A protein surface that mixes charges and amides with aromatic rings and hydrocarbon poses a chemical problem: a binder must cover the oily parts without leaving polar groups buried and unpaired. The surface here, made mostly of helices and loops, belongs to a polysaccharide biosynthesis domain-containing protein from Caenorhabditis.

The target sequence is: MTRRRRDQFHQQKLNQQKNAIRDFANASEDIVNAGNHAKTYLRIITSGDPTAFPLHKEQTQMVAAFKKAFPNQNIEVITKEELEAMAESPKFAEFKDKFKDMVPEYKRATFVRLRADEAYGTRNSIVVPRLLFMGIEMRRNTEGVNMRLQAQIIANNATVRQE

The starting design, a minibinder of 78 residues, is: MSYEEARRLQSEIKRRILEEERPKDFREFDRVVDRLMRELERRGPKLAKQGFTLNDLDELRDSAYSVWRDVYYRSRRR

In silico complex, binder last:
Amino acid sequence: MTRRRRDQFHQQKLNQQKNAIRDFANASEDIVNAGNHAKTYLRIITSGDPTAFPLHKEQTQMVAAFKKAFPNQNIEVITKEELEAMAESPKFAEFKDKFKDMVPEYKRATFVRLRADEAYGTRNSIVVPRLLFMGIEMRRNTEGVNMRLQAQIIANNATVRQE
Amino acid sequence: MSYEEARRLQSEIKRRILEEERPKDFREFDRVVDRLMRELERRGPKLAKQGFTLNDLDELRDSAYSVWRDVYYRSRRR
Repeated sequence: MTRRRRDQFHQQKLNQQKNAIRDFANASEDIVNAGNHAKTYLRIITSGDPTAFPLHKEQTQMVAAFKKAFPNQNIEVITKEELEAMAESPKFAEFKDKFKDMVPEYKRATFVRLRADEAYGTRNSIVVPRLLFMGIEMRRNTEGVNMRLQAQIIANNATVRQE
Repeated sequence: MSYEEARRLQSEIKRRILEEERPKDFREFDRVVDRLMRELERRGPKLAKQGFTLNDLDELRDSAYSVWRDVYYRSRRR
């Protein structure tokens, strides 16, 4: 386990290094990691068959449990309020309890797309726990949503400019 | 794909960064990691047949980025 504390570089030593890597060292590691994860995941779902990479080795049982927890949730369009309610729900707490040992990063801040037909962007991204992202995107993949909407995601991403 | 094969790939990526590419600053490091991850992404169907998942790929990316702290920390010890 790598200990990643905000102060692991010590403020004094960060001051000595002053400007070369200050953005990386001073940025919230959670935010940087979430952004990099979003860029990678977007490339995966837009570069061929989104289902060629399962999100987890135990995806089959995780999807089944997630569907059982949220059987009526629309995963093509999710409101911010619906996501927040899911994240705080007893059903999600049970889901976390079941899978937290299989997904050590289950609490990690992760961007999820609110609309499945759009790329990440200011109006289509919200931070959730990694395990909630996984539940939603495993459904989007196994139910064929990402494949079906791939062209729309690509077109939207071109207008957002992922530079 | 076995757990040990995933660990071997993780170690090989780390070795490639630290011993072959040897980036001098974060910008070079970031480009190296991005290139390595894109290579893995392109091998997606083959990796999935070996048992790799997207979580494994994400962990490899996180592990690769964590190498910058090792490089930075080692330079402070010199």

All structures and outcomes here are computed predictions, untested by experiment. Each mutant is made from, and compared with, the best design so far, called the parent.

Does a mutant with leucine in place of Phe52 and lysine in place of Arg69 show enhanced affinity over the parent? No, predicted affinity is diminished. In the parent, the binder's loop residue Phe52 grazes target Phe53, and Arg69, in its third helix, forms a salt bridge with target Glu29. The mutant cannot be placed on the target with confidence, so its contacts offer no explanation, and neither replacement can be singled out.

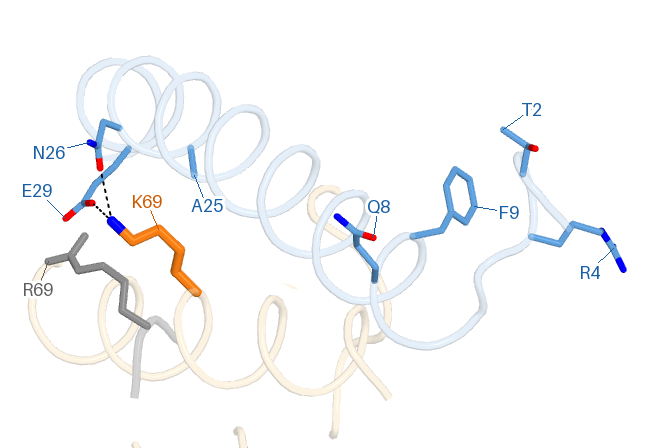
Lysine in place of binder Arg69 near target Asn26 and Glu29, with the old side chain gray, the new one orange and target residues blue. In every panel, a dashed line is a polar contact in that particular model; a bond that most other predictions lack is treated as absent in the text.

Would tryptophan in place of Asp58 leave the binder holding the target any differently? Yes, it is predicted to bind more strongly. The aspartate, in the third helix, lies against target His37 and pairs with target Arg130. Tryptophan gives up the charge but spreads across the target's His37, Thr110, Arg130 and Phe133. The binder shifts, bringing its Phe26 onto the target and breaking its Arg69 salt bridge. A broad ring seems to suit this patch better than a small anion, and the mutant becomes the parent.

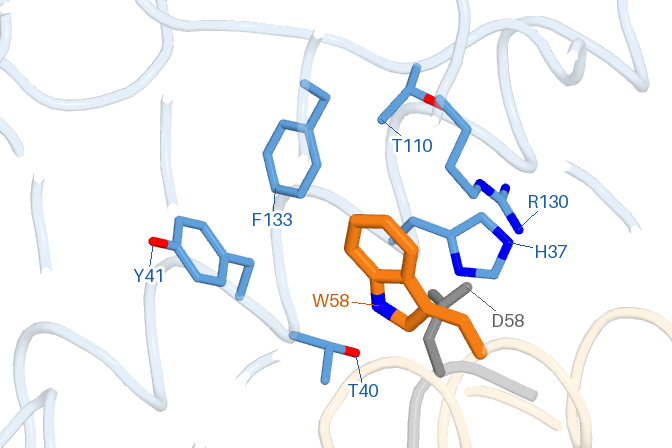
Tryptophan in place of binder Asp58, among target His37, Thr110, Arg130 and Phe133.

Suppose serine stood in place of Thr53. Would the design become a poorer binder? No, it should be about as good as before. Threonine, in the loop before the binder's third helix, touches target Pro54 and His56, while serine reaches only His56. With small gains and losses elsewhere, the missing methyl group appears to matter little. The parent is kept.

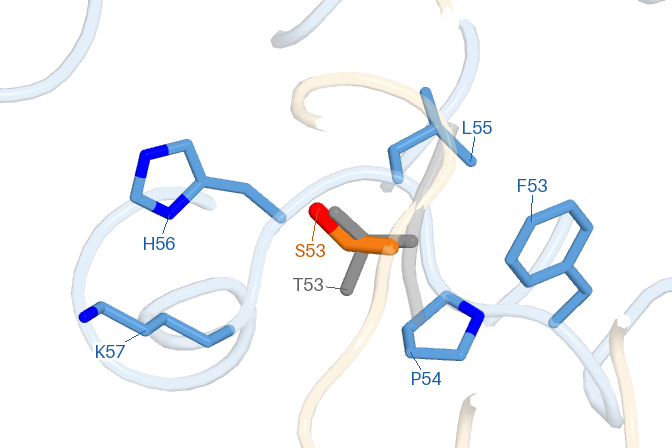
Serine in place of binder Thr53, beside target Pro54 and His56.

Assuming a mutant with leucine in place of Glu41 and tyrosine in place of Leu54 were built, would it beat the parent? Probably not; it is predicted to fall short. In the second helix, Glu41 trades a hydrogen bond to target Thr40 and a salt bridge to target Arg43 for nonpolar contact with the target's Arg43, Ile44 and Phe53. In the third, Tyr54 hydrogen bonds to target His37 but misses target Phe133, which leucine touches. Either the lost charge pair or the bulkier ring could be responsible.

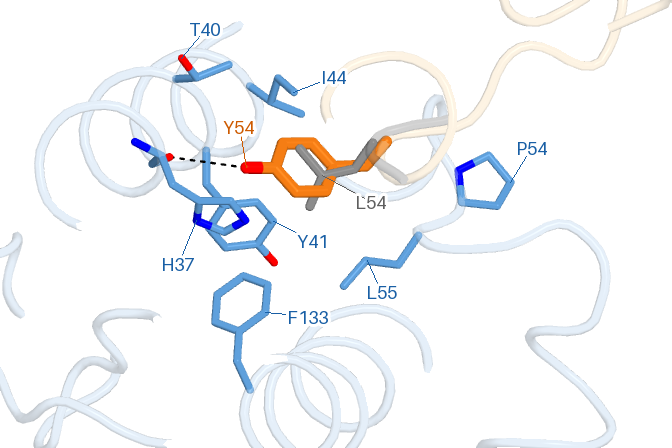
Tyrosine in place of binder Leu54, among target His37, Tyr41, Ile44 and Phe133.

Is a mutant with aspartate in place of Arg38 and tyrosine in place of Glu41 worse at binding than the parent? Yes, it is predicted to be worse. Asp38, in the second helix, turns a meeting of like charges into a salt bridge with target Arg43, and Tyr41 hydrogen bonds to the backbone of target Thr40. However, the binder's Glu41 and Asp34 bridges to Arg43 both disappear. The new pairing may not repay that loss.

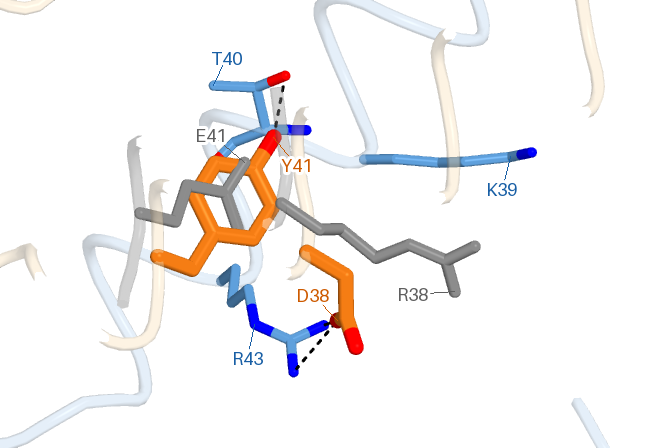
Aspartate in place of binder Arg38 and tyrosine in place of Glu41, near target Lys39, Thr40 and Arg43.

Does leucine in place of Asn55 enhance affinity over the parent? Yes, predicted affinity is enhanced. The asparagine, early in the third helix, touches target His56 and Met134 and makes a backbone hydrogen bond with target Leu55. Leucine keeps only the Met134 contact, but the binder resettles: its Trp58 gains a hydrogen bond to the backbone of target His37 and its Arg69 regains target Glu29, while its Phe26 lifts away. A hydrocarbon beside methionine and a better seated tryptophan may both help. This mutant is the new parent.

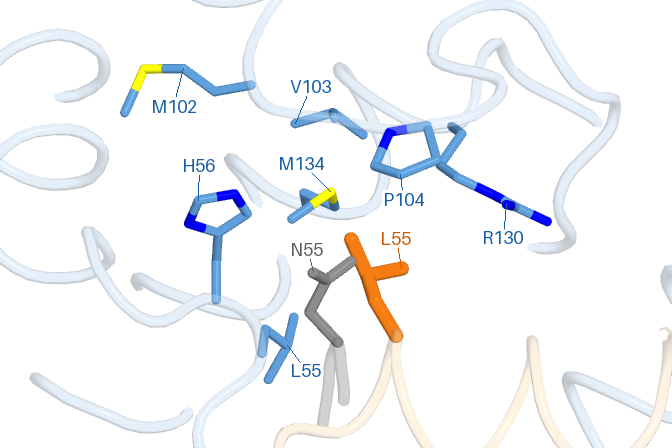
Leucine in place of binder Asn55, near target His56, Val103, Pro104 and Met134.

Would methionine in place of Arg38 make the binder behave any differently? No, predicted binding is essentially unchanged. Methionine lies against target Arg43 as the arginine does, without the positive charge. Any repulsion is perhaps already softened by water and the binder's nearby acids. The parent stays.

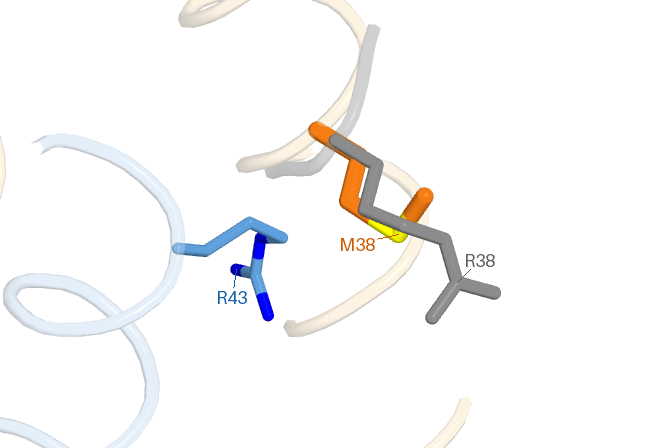
Methionine in place of binder Arg38, beside target Arg43.

Suppose serine stood in place of Trp58. Would this make a poorer binder? Yes, a far poorer one by prediction. Tryptophan hydrogen bonds to the backbone of target His37 and covers the target's Thr40, Thr110, Arg130 and Phe133 as well. Serine is much too small to span them, and no reliable bound arrangement emerges, which suggests that the ring anchors the interface.

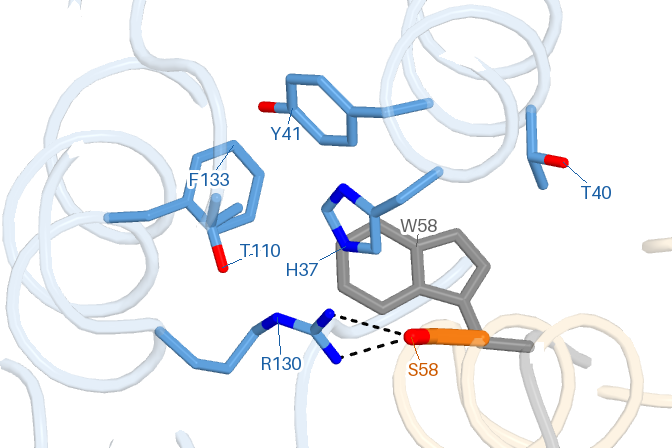
Serine in place of binder Trp58, among target His37, Thr110, Arg130 and Phe133.

If proline were put in place of Thr53, would the mutant beat the parent? Probably not; it is predicted to fall far short. Threonine rests on target Pro54 and His56, whereas with proline the binder's position becomes uncertain altogether. Since serine is tolerated here, the likely trouble is the backbone: proline restricts its angles and removes its amide hydrogen, just ahead of the third helix.

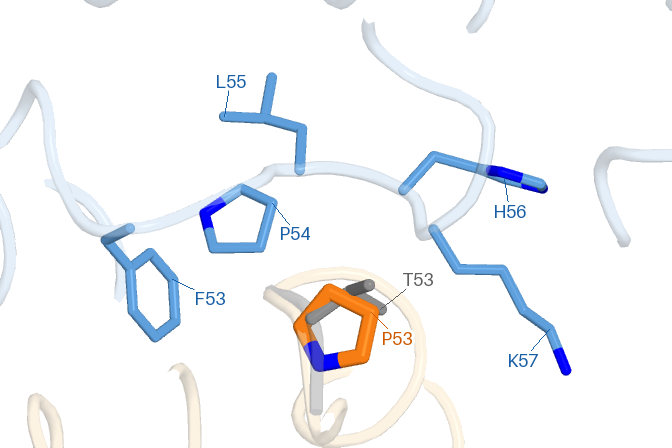
Proline in place of binder Thr53, beside target Pro54 and His56.

Is a mutant with histidine in place of Thr53 and aspartate in place of Leu55 worse at binding than the parent? Yes, the prediction is worse. His53 keeps threonine's contacts and adds target Lys57. Asp55 makes a backbone hydrogen bond with target Leu55 but leaves target Met134, and the binder's Trp58 loses its hydrogen bond. A charge in fairly oily surroundings is a plausible cost, though the histidine may share the blame.

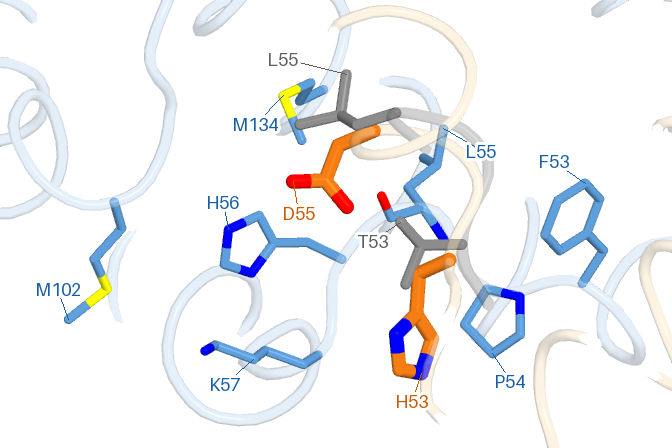
Histidine in place of binder Thr53 and aspartate in place of Leu55, near target His56, Lys57 and Met134.

Does a mutant with glutamate in place of Asp34 and lysine in place of Tyr65 show enhanced affinity? No, its predicted affinity is comparable. Either acid at position 34, in the second helix, pairs with target Arg43. Tyr65, in the third, only brushes target Glu29, and lysine finds no lasting partner. One replacement preserves an interaction and the other removes very little, so the tie is unsurprising. The parent stands.

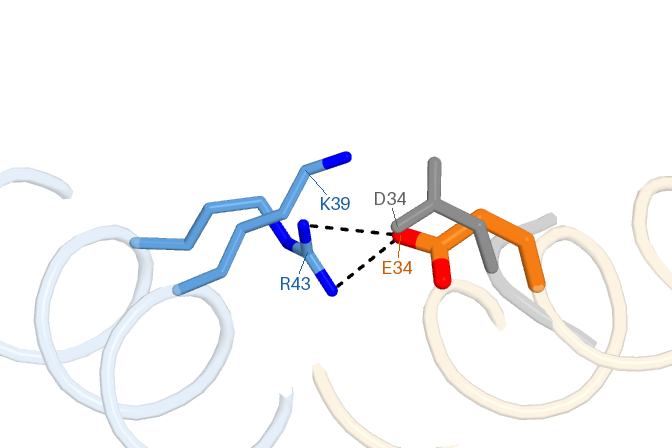
Glutamate in place of binder Asp34, near target Lys39 and Arg43.

Would glutamine in place of Lys14, together with valine in place of Gly44, change how the binder holds the target? Yes, it is expected to hold more strongly. Position 14, in the first helix, has no stable contact with the target in either form. Gly44, in the second, scarcely reaches target Ala52 and Phe53, whereas valine sits against target Ile44 and Phe53. The binder's Phe26 also returns to the target, while its Leu55 leaves target Met134. Covering an oily patch is the likelier cause, but valine is not tested alone. Both replacements pass into the new parent.

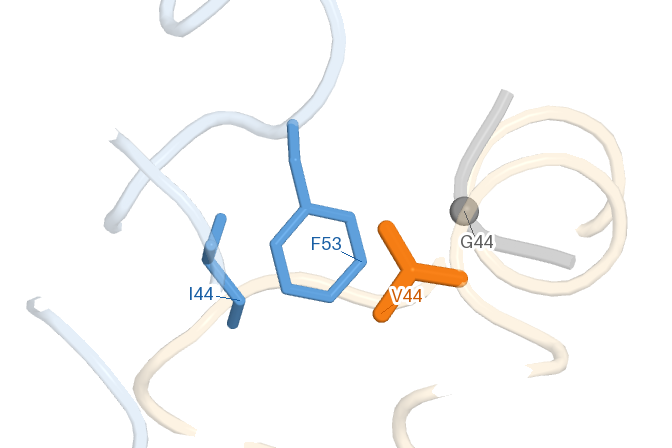
Valine in place of binder Gly44, beside target Ile44 and Phe53.

Suppose valine stood in place of Leu54 and lysine in place of Arg69. Would the design become a poorer binder? Yes, a poorer one is predicted. Valine retains contact with target Tyr41 and Leu55 and the backbone hydrogen bond to target Pro54, and it touches target Phe53, but it no longer reaches target Phe133. Lysine forms a salt bridge with target Glu29, which arginine only skims in this parent. That makes the shortened side chain at 54 the more natural suspect.

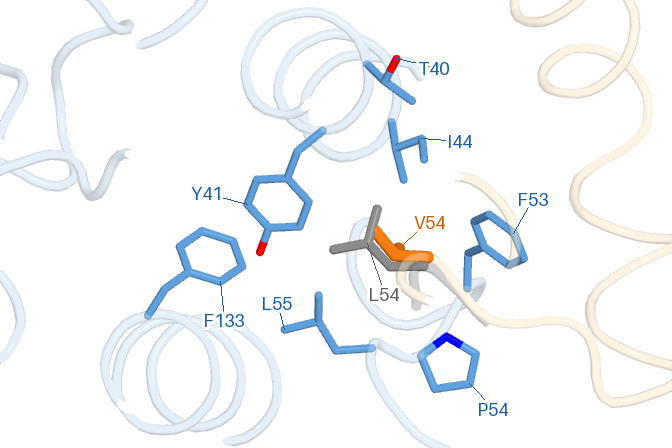
Valine in place of binder Leu54, among target Tyr41, Phe53, Leu55 and Phe133.

Assuming a mutant with asparagine in place of Asp30 and leucine in place of Phe52 were built, would it beat the parent? Most likely, yes, according to the prediction. Asn30, in the second helix, hydrogen bonds to target Asn36 just as aspartate does. Leu52 touches target Phe53 more lightly than phenylalanine, while the binder's Leu54 gains contact with that ring and its Leu57 loses it. These small exchanges do not clearly explain the gain. Both replacements are carried forward, including the Leu52 that fared poorly alongside Lys69 in the starting design.

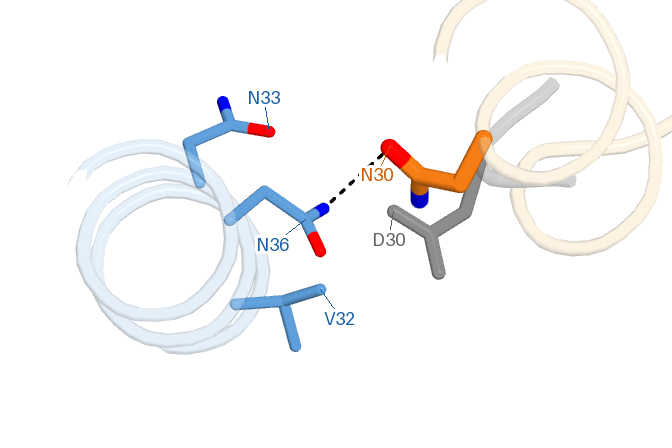
Asparagine in place of binder Asp30, near target Val32, Asn33 and Asn36.

Is a mutant with tryptophan in place of Leu57 and tyrosine in place of Asp62 worse at binding than the parent? Yes, it is predicted to be far worse. Both positions lie in the third helix. Trp57 leans on target Phe53, which leucine hardly touches. Tyr62 merely rests on target Arg108, whereas aspartate hydrogen bonds to target His37 and bridges both Arg108 and Arg130. The binder's Glu59 picks up Arg108, apparently without making up the difference. Dismantling that polar network is probably costly, although crowding by the tryptophan cannot be excluded.

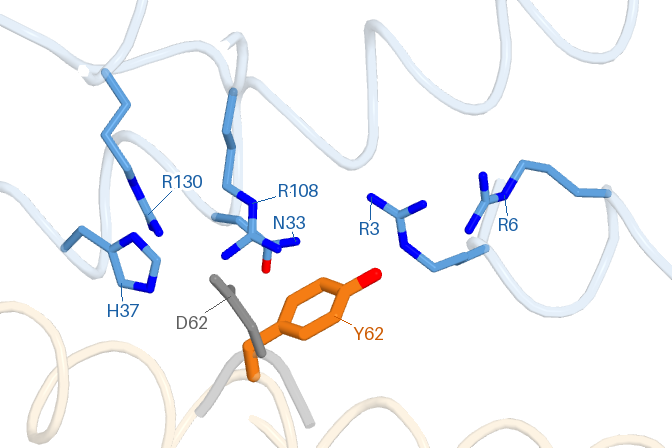
Tyrosine in place of binder Asp62, near target His37, Arg108 and Arg130.

Does a mutant with methionine in place of Arg38 and valine in place of Leu54 show enhanced affinity? No, computed affinity is diminished. Met38 loosens the contact with target Arg43, and Val54 again keeps leucine's partners except for target Phe133. Because methionine alone made no appreciable difference in an earlier parent, the evidence leans toward valine as the cause.

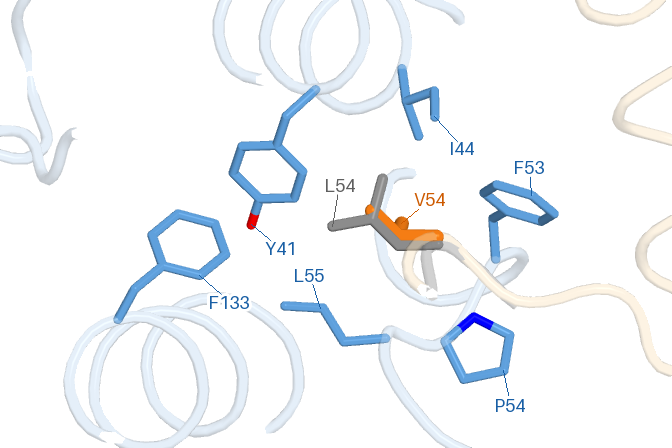
Valine in place of binder Leu54, with target Tyr41, Pro54, Leu55 and Phe133.

Would alanine in place of Leu54 leave the binder holding the target any differently? Yes, it is predicted to bind far more weakly. Alanine preserves the backbone hydrogen bond to target Pro54 and contact with target Leu55, but abandons the target's Tyr41, Phe53 and Phe133. The binder's Trp58 also loses its hydrogen bond and its contact with target Thr110. This lone replacement suggests that leucine both fills an aromatic hollow and helps seat the tryptophan.

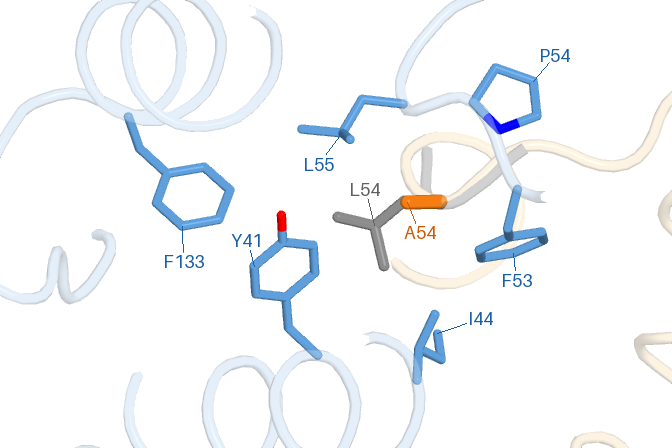
Alanine in place of binder Leu54, among target Tyr41, Phe53, Leu55 and Phe133.

Suppose valine stood in place of Leu54 and serine in place of Tyr72. Would this be a poorer binder? Yes, the prediction is much poorer. Valine once more falls short of target Phe133, and the binder's Leu55 slips off target Pro104. Position 72, late in the third helix, makes no consistent target contact as tyrosine or serine. The contacts do not explain why this drop exceeds those of the other valine mutants; serine may weaken the binder's own helix.

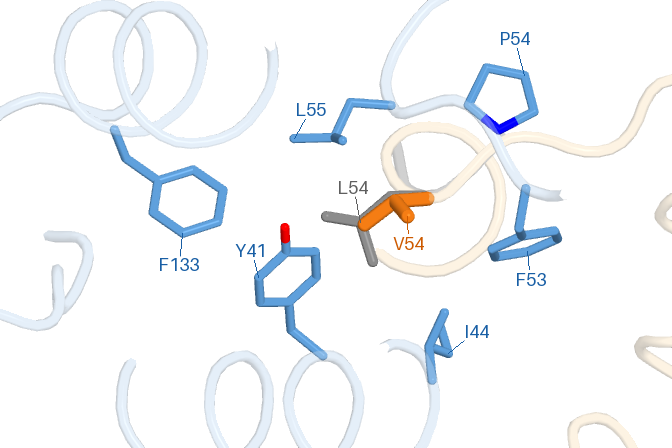
Valine in place of binder Leu54, near target Tyr41, Ile44, Phe53 and Phe133.

The best design overall is therefore the parent that carries Gln14, Asn30, Val44, Leu52, Leu55 and Trp58. Its modelled interface is confident, and it is predicted to bind far better than the starting design.

Its sequence is: MSYEEARRLQSEIQRRILEEERPKDFREFNRVVDRLMRELERRVPKLAKQGLTLLDLWELRDSAYSVWRDVYYRSRRR

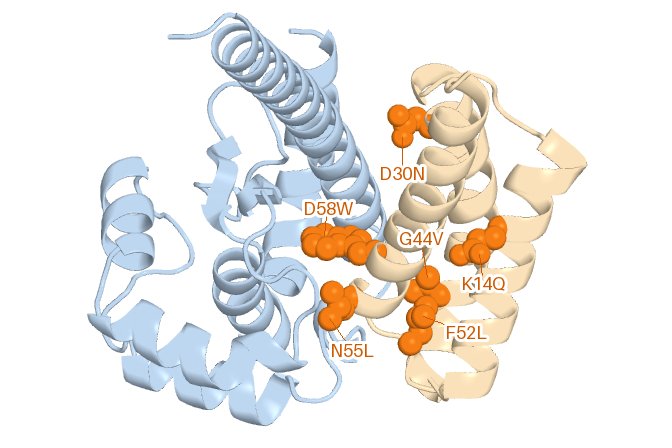
The final complex, with the target pale blue, the binder pale orange and side chains that differ from the start as orange spheres.

What, then, does this target want from a binder? The predictions favor a nonpolar core on the third helix. Binder position 58 calls for a broad ring, with tryptophan lying across the target's His37, Thr110, Arg130 and Phe133. Position 54 does best with leucine, among the target's Tyr41, Phe53, Leu55 and Phe133; every mutant with alanine, valine or tyrosine there does worse, though only alanine is tested alone. Leucine is also favored at 55, where it ends up against target Val103 and Pro104, and valine at 44 probably helps by covering target Phe53.

Around that core, the predictions favor acids facing the target's arginines: binder Asp62 toward Arg108 and Arg130, and binder Glu41 and an acid at 34 toward Arg43. The support here comes from paired replacements and is less certain. There is some freedom at binder positions 38 and 65, and serine can stand in for threonine at 53. The clearest things to avoid are a small side chain at 54 or 58 and proline at 53, followed, more tentatively, by a charge at 55 or the exchange of the acids at 41 and 62 for bulky, uncharged residues.